Substitutions in a minibinder against a DUF3848 domain-containing protein

Target, a DUF3848 domain-containing protein from Oscillospiraceae: MLVKAEVVKKADELNRIAAKLLPLPEGLTQAEQLLYKSLCIVYREFRAGQIDKKQALDEKKELYRAYINGAYALDLWQTYGEYAKVFQKCQYEIHHDGCEVCKRLNDILCGMGRGKANETH

Starting binder, 77 residues: SAISALLEYYEGLKEDLEEWLEDAEELYNLLKDFLSDEEKEMFENMIEDLKEVIAMYESDDDDEYVSKSSLFGDDDN

Predicted starting complex, target first:
């Protein structure tokens, strides 16, 4: 489970690097890369005079908020895989003819409403 | 521009969580009688966590956790 302070600490780390417009660091998750690239854009726009300091800070605040909430959402998606053995229990230990649980489980796991998002990680 | 890509990603994640919560509550009701007490607790924690994160998306409190460090004042060029 994520700790909010650690999520903010990571965002601050990326912000310090982005402020120097250094190359994309290695080993970042997709959400971390998106935050980093977005922060670099804010710093470039500010230094080019396209946005003022207040607008740059406001955009950075919005990026932090989106990143933090997204990190919690992605952590839940990772935790979802940890519950896979519960879903497998229905398939291997509980399954019977006409098992509505297995039918619904298959619908959810096979992505009739969600599988595409899960397979992106 | 700088924020639109991340905000689109963020809004998509929230929508996925809302759909997941509905599915999780339905799935829990279907599985409940087949789960051990430990498995029930894990499932209930998942549902609670989903509700909590969705509530975070709907709250403005996270603006208070944005870094106060002004790297714009550090002469970052």
């Amino acid at each position: 489970m994520l700790v909010k302070a650690e999520v903010v600490k990571k965002a601050d780390e990326l912000n310090r690097i982005a402020a120097k417009l250094l190359p994309l660091p290695e080993g970042l998750t997709q959400a971390e890369q998106l935050l980093y690239k977005s922060l670099c854009i804010v710093y470039r726009e500010f230094r080019a005079g396209q946005i003022d300091k207040k607008q740059a800070l406001d955009e950075k605040k919005e990026l932090y908020r989106a990143y933090i909430n997204g990190a919690y959402a992605l952590d839940l998606w990772q935790t979802y895989g940890e519950y896979a053995k519960v879903f497998q229990k229905c398939q291997y230990e509980i399954h019977h003819d006409g098992c509505e649980v297995c039918k619904r489980l298959n619908d959810i796991l096979c992505g009739m409403g969600r599988g595409k998002a899960n397979e992106t990680h | 521009s700088a924020i639109s890509a991340l905000l689109e990603y963020y809004e998509g994640l929230k929508e996925d969580l809302e759909e997941w919560l509905e599915d999780a509550e339905e799935l829990y009701n279907l599985l409940k009688d087949f789960l051990s007490d430990e498995e029930k607790e894990m499932f209930e924690n998942m549902i609670e966590d989903l509700k909590e994160v969705i509530a975070m998306y709907e709250s403005d409190d996270d603006d208070e956790y944005v870094s106060k460090s002004s790297l714009f004042g550090d002469d970052d060029n």

The site was a long helical surface on the target, running from L34, L63 and A66 through L76 and Y80 to V101 and I108, with charged residues such as E62, K89 and R104 along it. The binder laid two helices on this surface, and its C-terminal loop reached target Y43 and F46. All structures were computer models, and every effect on binding was predicted from them, not measured. Each variant was compared with the parent sequence, meaning the best design at that point.

With D23P and L71F, the binder ranked below the parent sequence in predicted binding. Binder D23 had formed a salt bridge with target R104 and touched I108, while binder L71 had rested on target A19. The variant could not be placed reliably, so its contacts were unknown. Proline may have disrupted the first helix, but neither substitution was tested alone.

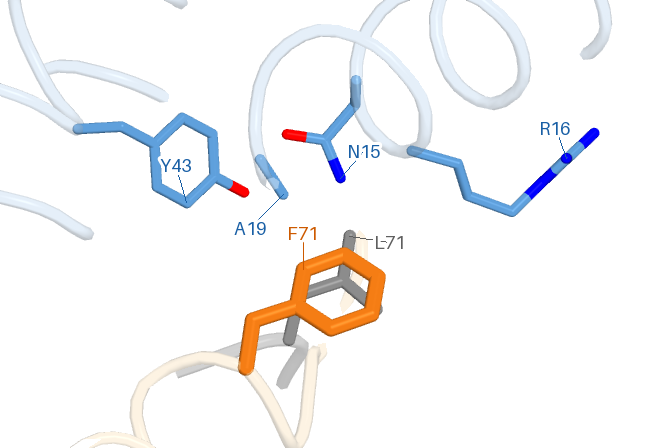
L71F near target N15, R16, A19 and Y43, with the old side chain gray, the new one orange and target residues blue. In every panel, a dashed line is a polar contact in that particular model; only those that persist from model to model count as bonds in the text.

Y10W with F34K was predicted to make the binder tighter. Binder W10 kept the tyrosine's contact with target A66 and added Y67, while binder K34 lay against target I94 as the phenylalanine had. The wider reach of the indole may have helped, although the two effects could not be separated. Both substitutions were carried forward.

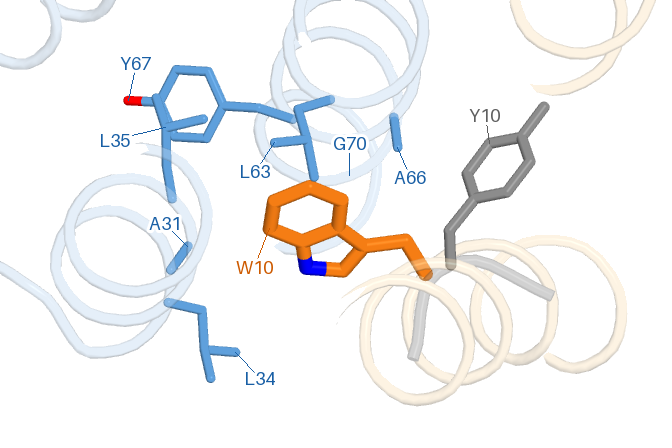
Y10W among target L34, L63, A66, Y67 and G70.

L7K, Y9F and V66A were evaluated together, and the computed effect was strongly unfavorable. Binder L7 had only grazed the target, whereas K7 met target L63 and formed a salt bridge with E62. Binder F9 stayed on target L34, but binder L6 lost that contact, and the alanine at 66 no longer reached target Y64. The new charge pair apparently did not make up for the disturbed nonpolar packing.

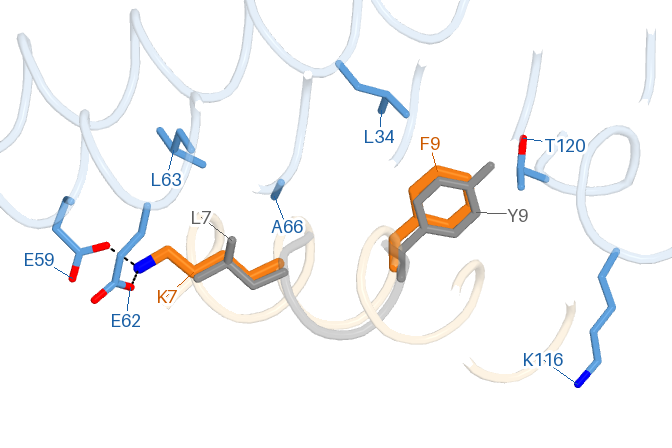
Y9F and L7K with target L34, E59, E62, L63 and A66.

With D23L, K34F and S67D, the binder ranked above the parent sequence in predicted binding. Binder L23 gave up the salt bridge to target R104 but packed against V101, R104 and L105, and binder E19 took over the pairing with the arginine. The restored F34 touched target E93 as well as I94, and binder position 67 had no stable contact before or after. Covering a hydrophobic patch while keeping a salt bridge nearby was a plausible source of the gain. All three substitutions entered the parent sequence.

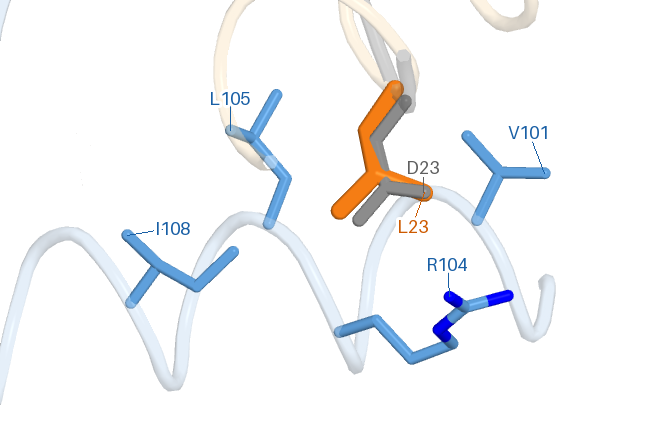
D23L beside target V101, R104, L105 and I108.

L17M, N45V and V66E together were expected to loosen binding. Binder M17 kept target A73 but exchanged L76 for M112, and binder position 45 remained at the fringe of target Y80. Binder E66 lost the valine's contact with target K61, despite the complementary charge. Either loss could have contributed.

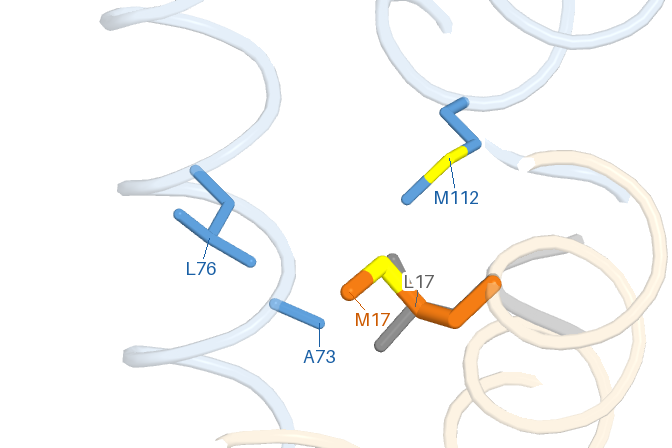
L17M with target A73, L76 and M112.

W10S was evaluated alone, and the prediction was favorable. The tryptophan had spread over target A31, A66, Y67 and G70. The serine touched only A66 but hydrogen-bonded to its backbone. Binder Y57 also gained a hydrogen bond to the backbone of target G70, and binder Y9 reached target Q30. A small polar side chain may have let the helices settle better against this alanine and glycine surface. S10 was carried forward.

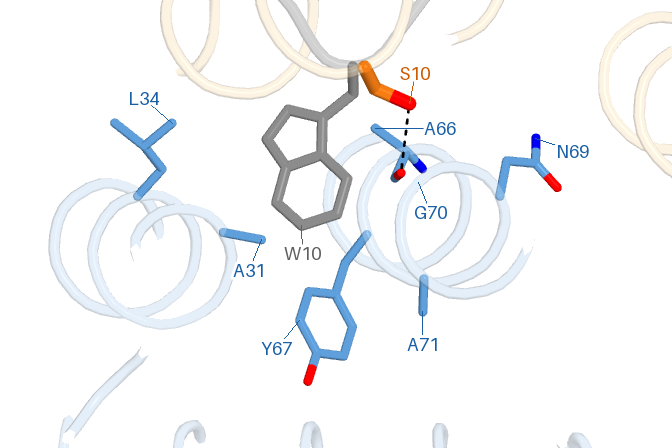
W10S facing target A31, A66, Y67 and G70.

With Y9N, F34W and V66A, the binder ranked alongside the parent sequence in predicted binding, and the parent was kept. Binder Y9 had covered target Q30, A31 and L34, whereas N9 only brushed L34. Binder W34 reproduced the phenylalanine's contacts with target K89, E93 and I94, and the alanine at 66 let go of target K61. The lost contacts were apparently dispensable, or offset by new ones such as binder A5 on target L34.

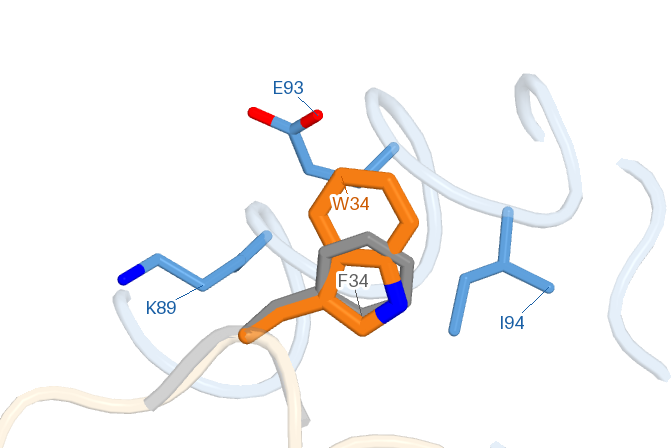
F34W next to target K89, E93 and I94.

M46F was predicted to make the binder looser. The methionine had lain on target Y80, while the phenylalanine sat against Y83 and F87 instead. Other contacts shifted in both directions, including the loss of binder W20 from target L76. The rigid ring probably fitted this aromatic stretch less well than a flexible chain.

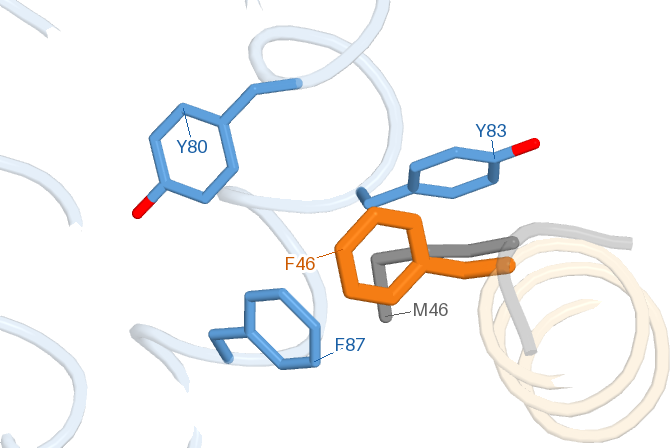
M46F among target Y80, Y83 and F87.

F43Y and L50K were evaluated as a pair, and the computed call was strongly unfavorable. Binder Y43 retained target V86, added Y83 and hydrogen-bonded to the backbone of E82. Binder K50 left target L76, where the leucine had packed, for a hydrogen bond to Y83. The cost of bringing polar groups into a hydrophobic region may have far exceeded what their hydrogen bonds returned.

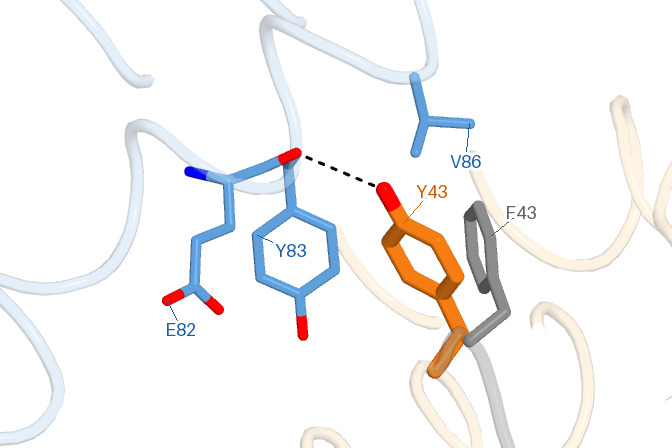
F43Y with target E82, Y83 and V86.

With L7F, D49S and L50Q, predicted binding fell below that of the parent sequence. Binder F7 extended the leucine's contact with target E62 to L63 and A66. However, binder S49 lost the aspartate's hydrogen bond and packing with target Y80, and binder Q50 hardly reached target L76. The thinner contact along the second helix was a plausible cause.

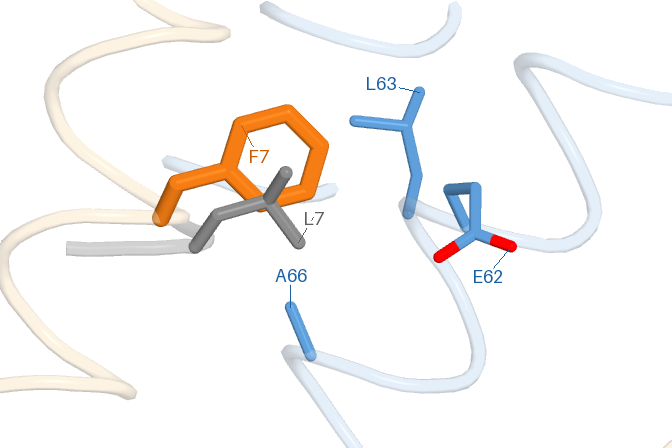
L7F against target E62, L63 and A66.

Y9F with Y65D was expected to make the binder neither tighter nor looser, and the pair was not adopted. Binder F9 kept target Q30, A31 and L34 and added L74. Binder Y65 had rested on target K4, V8 and I68, while D65 only skimmed V8. The effects may have been small or may have cancelled. With Y9F and V66A each now tolerated in another combination, L7K became the likeliest cause of the earlier large loss involving all three.

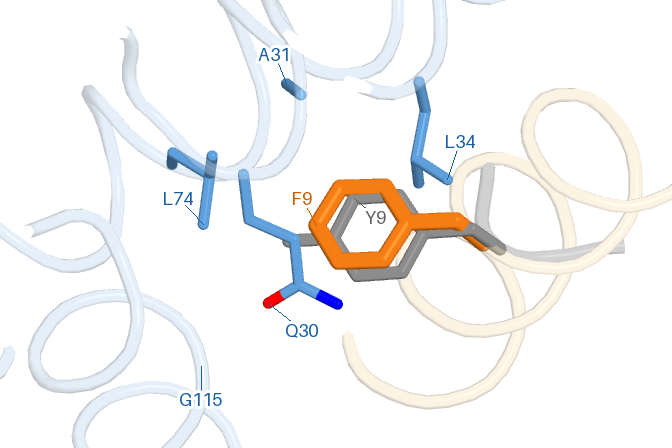
Y9F near target Q30, A31, L34 and L74.

M42L and Y57T were evaluated together, and the modelled effect was unfavorable. Binder L42 added target Y80 and F87 to the methionine's contact with Y83. Binder T57 stayed on target N69 and made a backbone hydrogen bond to R65, but the tyrosine's hydrogen bond to target G70 was gone. Removing the long aromatic side chain may have outweighed the added packing.

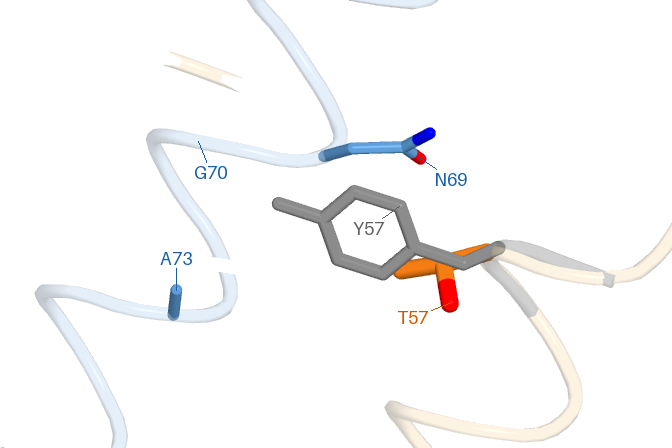
Y57T beside target N69, G70 and A73.

With A2L, D16F and L50Q, the binder ranked far below the parent sequence in predicted binding. Binder L2 kept target I41 and added K37 and a backbone hydrogen bond to S38. Binder F16 exchanged target I108 for W77, and binder Q50 still touched target L76. Elsewhere, binder E19 lost its salt bridge to target R104 and binder W20 came off target L76. These losses and the polar group at 50 may have mattered, but the contacts did not clearly explain the size of the drop.

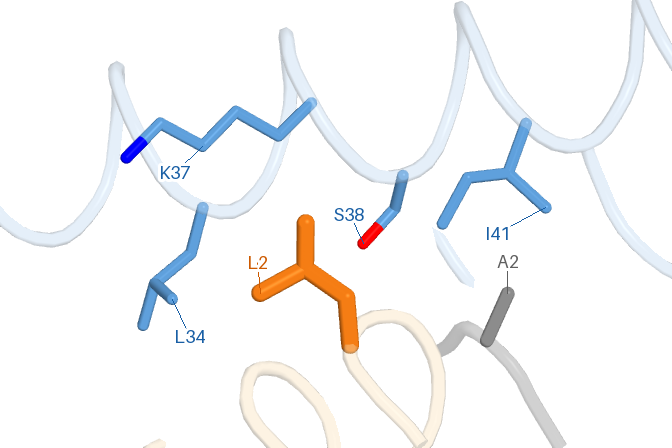
A2L with target L34, K37, S38 and I41, the old binder laid onto the new pose.

F43N with L50F was predicted to give a looser binder. Binder N43 abandoned target V86 and hydrogen-bonded to Y83, while binder F50 kept target L76 and added W77. Again binder E19 parted from target R104, and binder W20 from target L76. Lost hydrophobic bulk at 43 or crowding at 50 could each have been responsible.

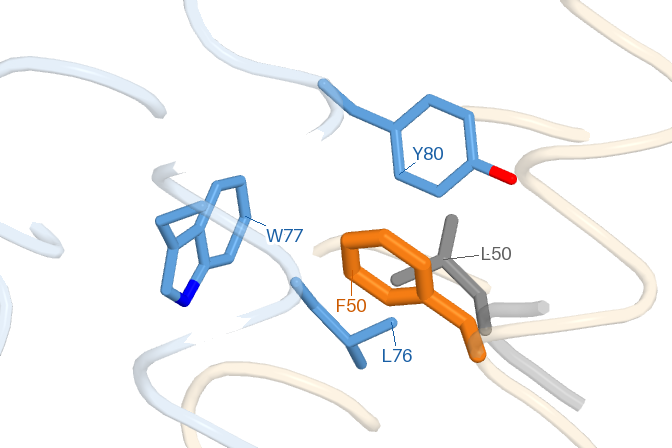
L50F among target L76, W77 and Y80.

D60N was evaluated alone, and the computed call was neutral. Both side chains made only glancing contact with target R65, which suggested that the charge on this binder loop residue contributed little. The parent sequence was retained.

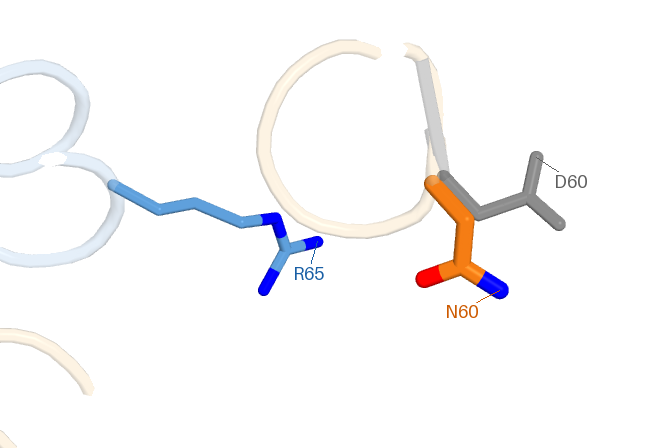
D60N near target R65.

With A5G, V66L and L71F, predicted binding was level with the parent sequence, which stayed in place. Binder position 5 remained marginal to target L34, binder L66 kept target K61, and binder F71 lay on target L57 where the leucine had met R16. The loop seemed able to accommodate larger hydrophobic residues. This also pointed to proline as the problem in the earlier pairing of D23P with L71F.

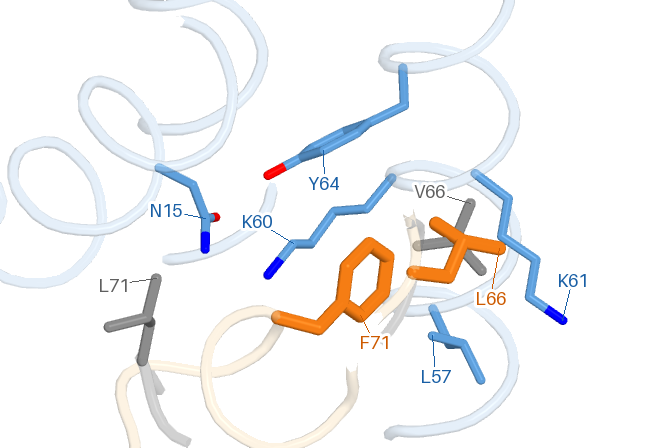
L71F and V66L with target N15, L57, K60, K61 and Y64, the old binder laid onto the new pose.

Y9H was expected to leave binding neither tighter nor looser and was not kept. The tyrosine's packing on target Q30, A31 and L34 gave way to faint contacts with A31, L34 and L74. As in the variant containing Y9N, binder A5 came onto target L34, possibly compensating.

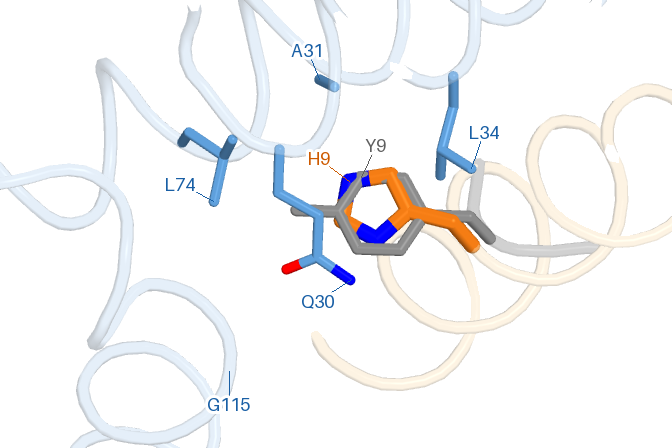
Y9H beside target Q30, A31, L34 and L74.

I3K was evaluated, and its predicted effect was neutral. The isoleucine had packed against target E59, E62 and L63. The lysine kept L63, added S38 and I41, and formed salt bridges with target E45 and E59. The cost of stripping water from these charges may have cancelled the benefit of pairing them. I3 stayed in the parent sequence.

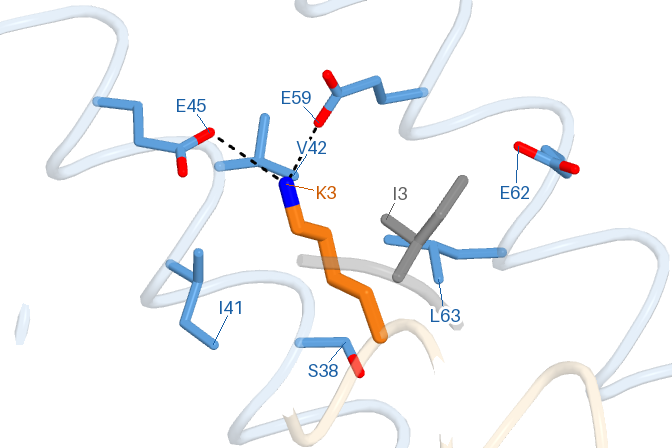
I3K among target S38, I41, E45, E59 and L63.

With E19W and D61Q, the binder ranked below the parent sequence in predicted binding. Binder E19 had paired with target R104 and touched I108, and binder D61 had made a backbone hydrogen bond to target R65. Neither replacement held a lasting contact, and binder D16 and W20 also lost packing. A weakened hold on the target helix around R104 was a reasonable explanation, though D61Q could not be excluded.

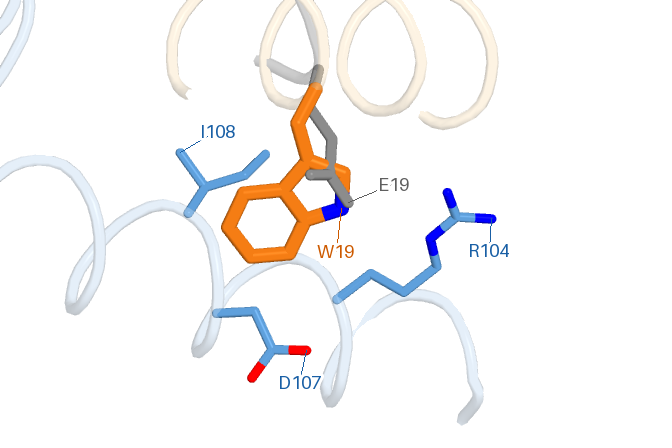
E19W near target R104, D107 and I108.

The best design overall was the one produced by W10S. It differed from the start by Y10S, D23L and S67D, with position 34 back at phenylalanine. It ranked far above the start in predicted binding, and its interface was modelled with confidence.

Final binder: SAISALLEYSEGLKEDLEEWLELAEELYNLLKDFLSDEEKEMFENMIEDLKEVIAMYESDDDDEYVDKSSLFGDDDN

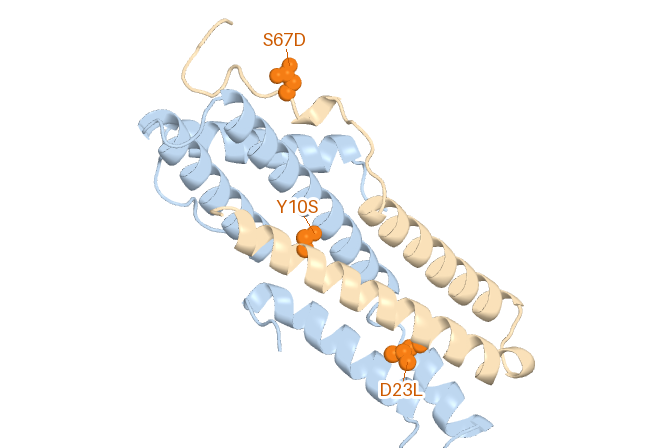
The whole final complex, with the target pale blue, the binder pale orange and the side chains that differ from the start as orange spheres.

For this target, the predictions favored a continuous hydrophobic face on the binder's first helix. Binder L6, L13 and L17 followed the target from L34 to L76, binder W20 bridged target W77 and L105, and binder L27, L31 and F34 covered the region around target C90 and I94. In the loop, binder F72 sat among target Y43, F46 and L57. Most of these positions were never varied, so their importance was inferred from contacts. The clearest preference was for a small hydrogen-bonding serine over tryptophan at binder position 10, facing target A66. Combined substitutions also supported leucine at 23, against target V101 and L105, with glutamate at 19 to pair with target R104.

On the binder's second helix, the predictions favored flexible methionine over phenylalanine at 46, along with keeping F43 on target V86, L50 on target L76 and Y57 by target N69. Every variant that replaced F43 or L50 fared worse, although none changed either alone. Binder positions 3, 9 and 60 were more forgiving. The predictions argued against proline within the first helix, lysine at 7, bulky aromatics at 16 or 19, and trading the second helix's hydrophobic packing for hydrogen bonds.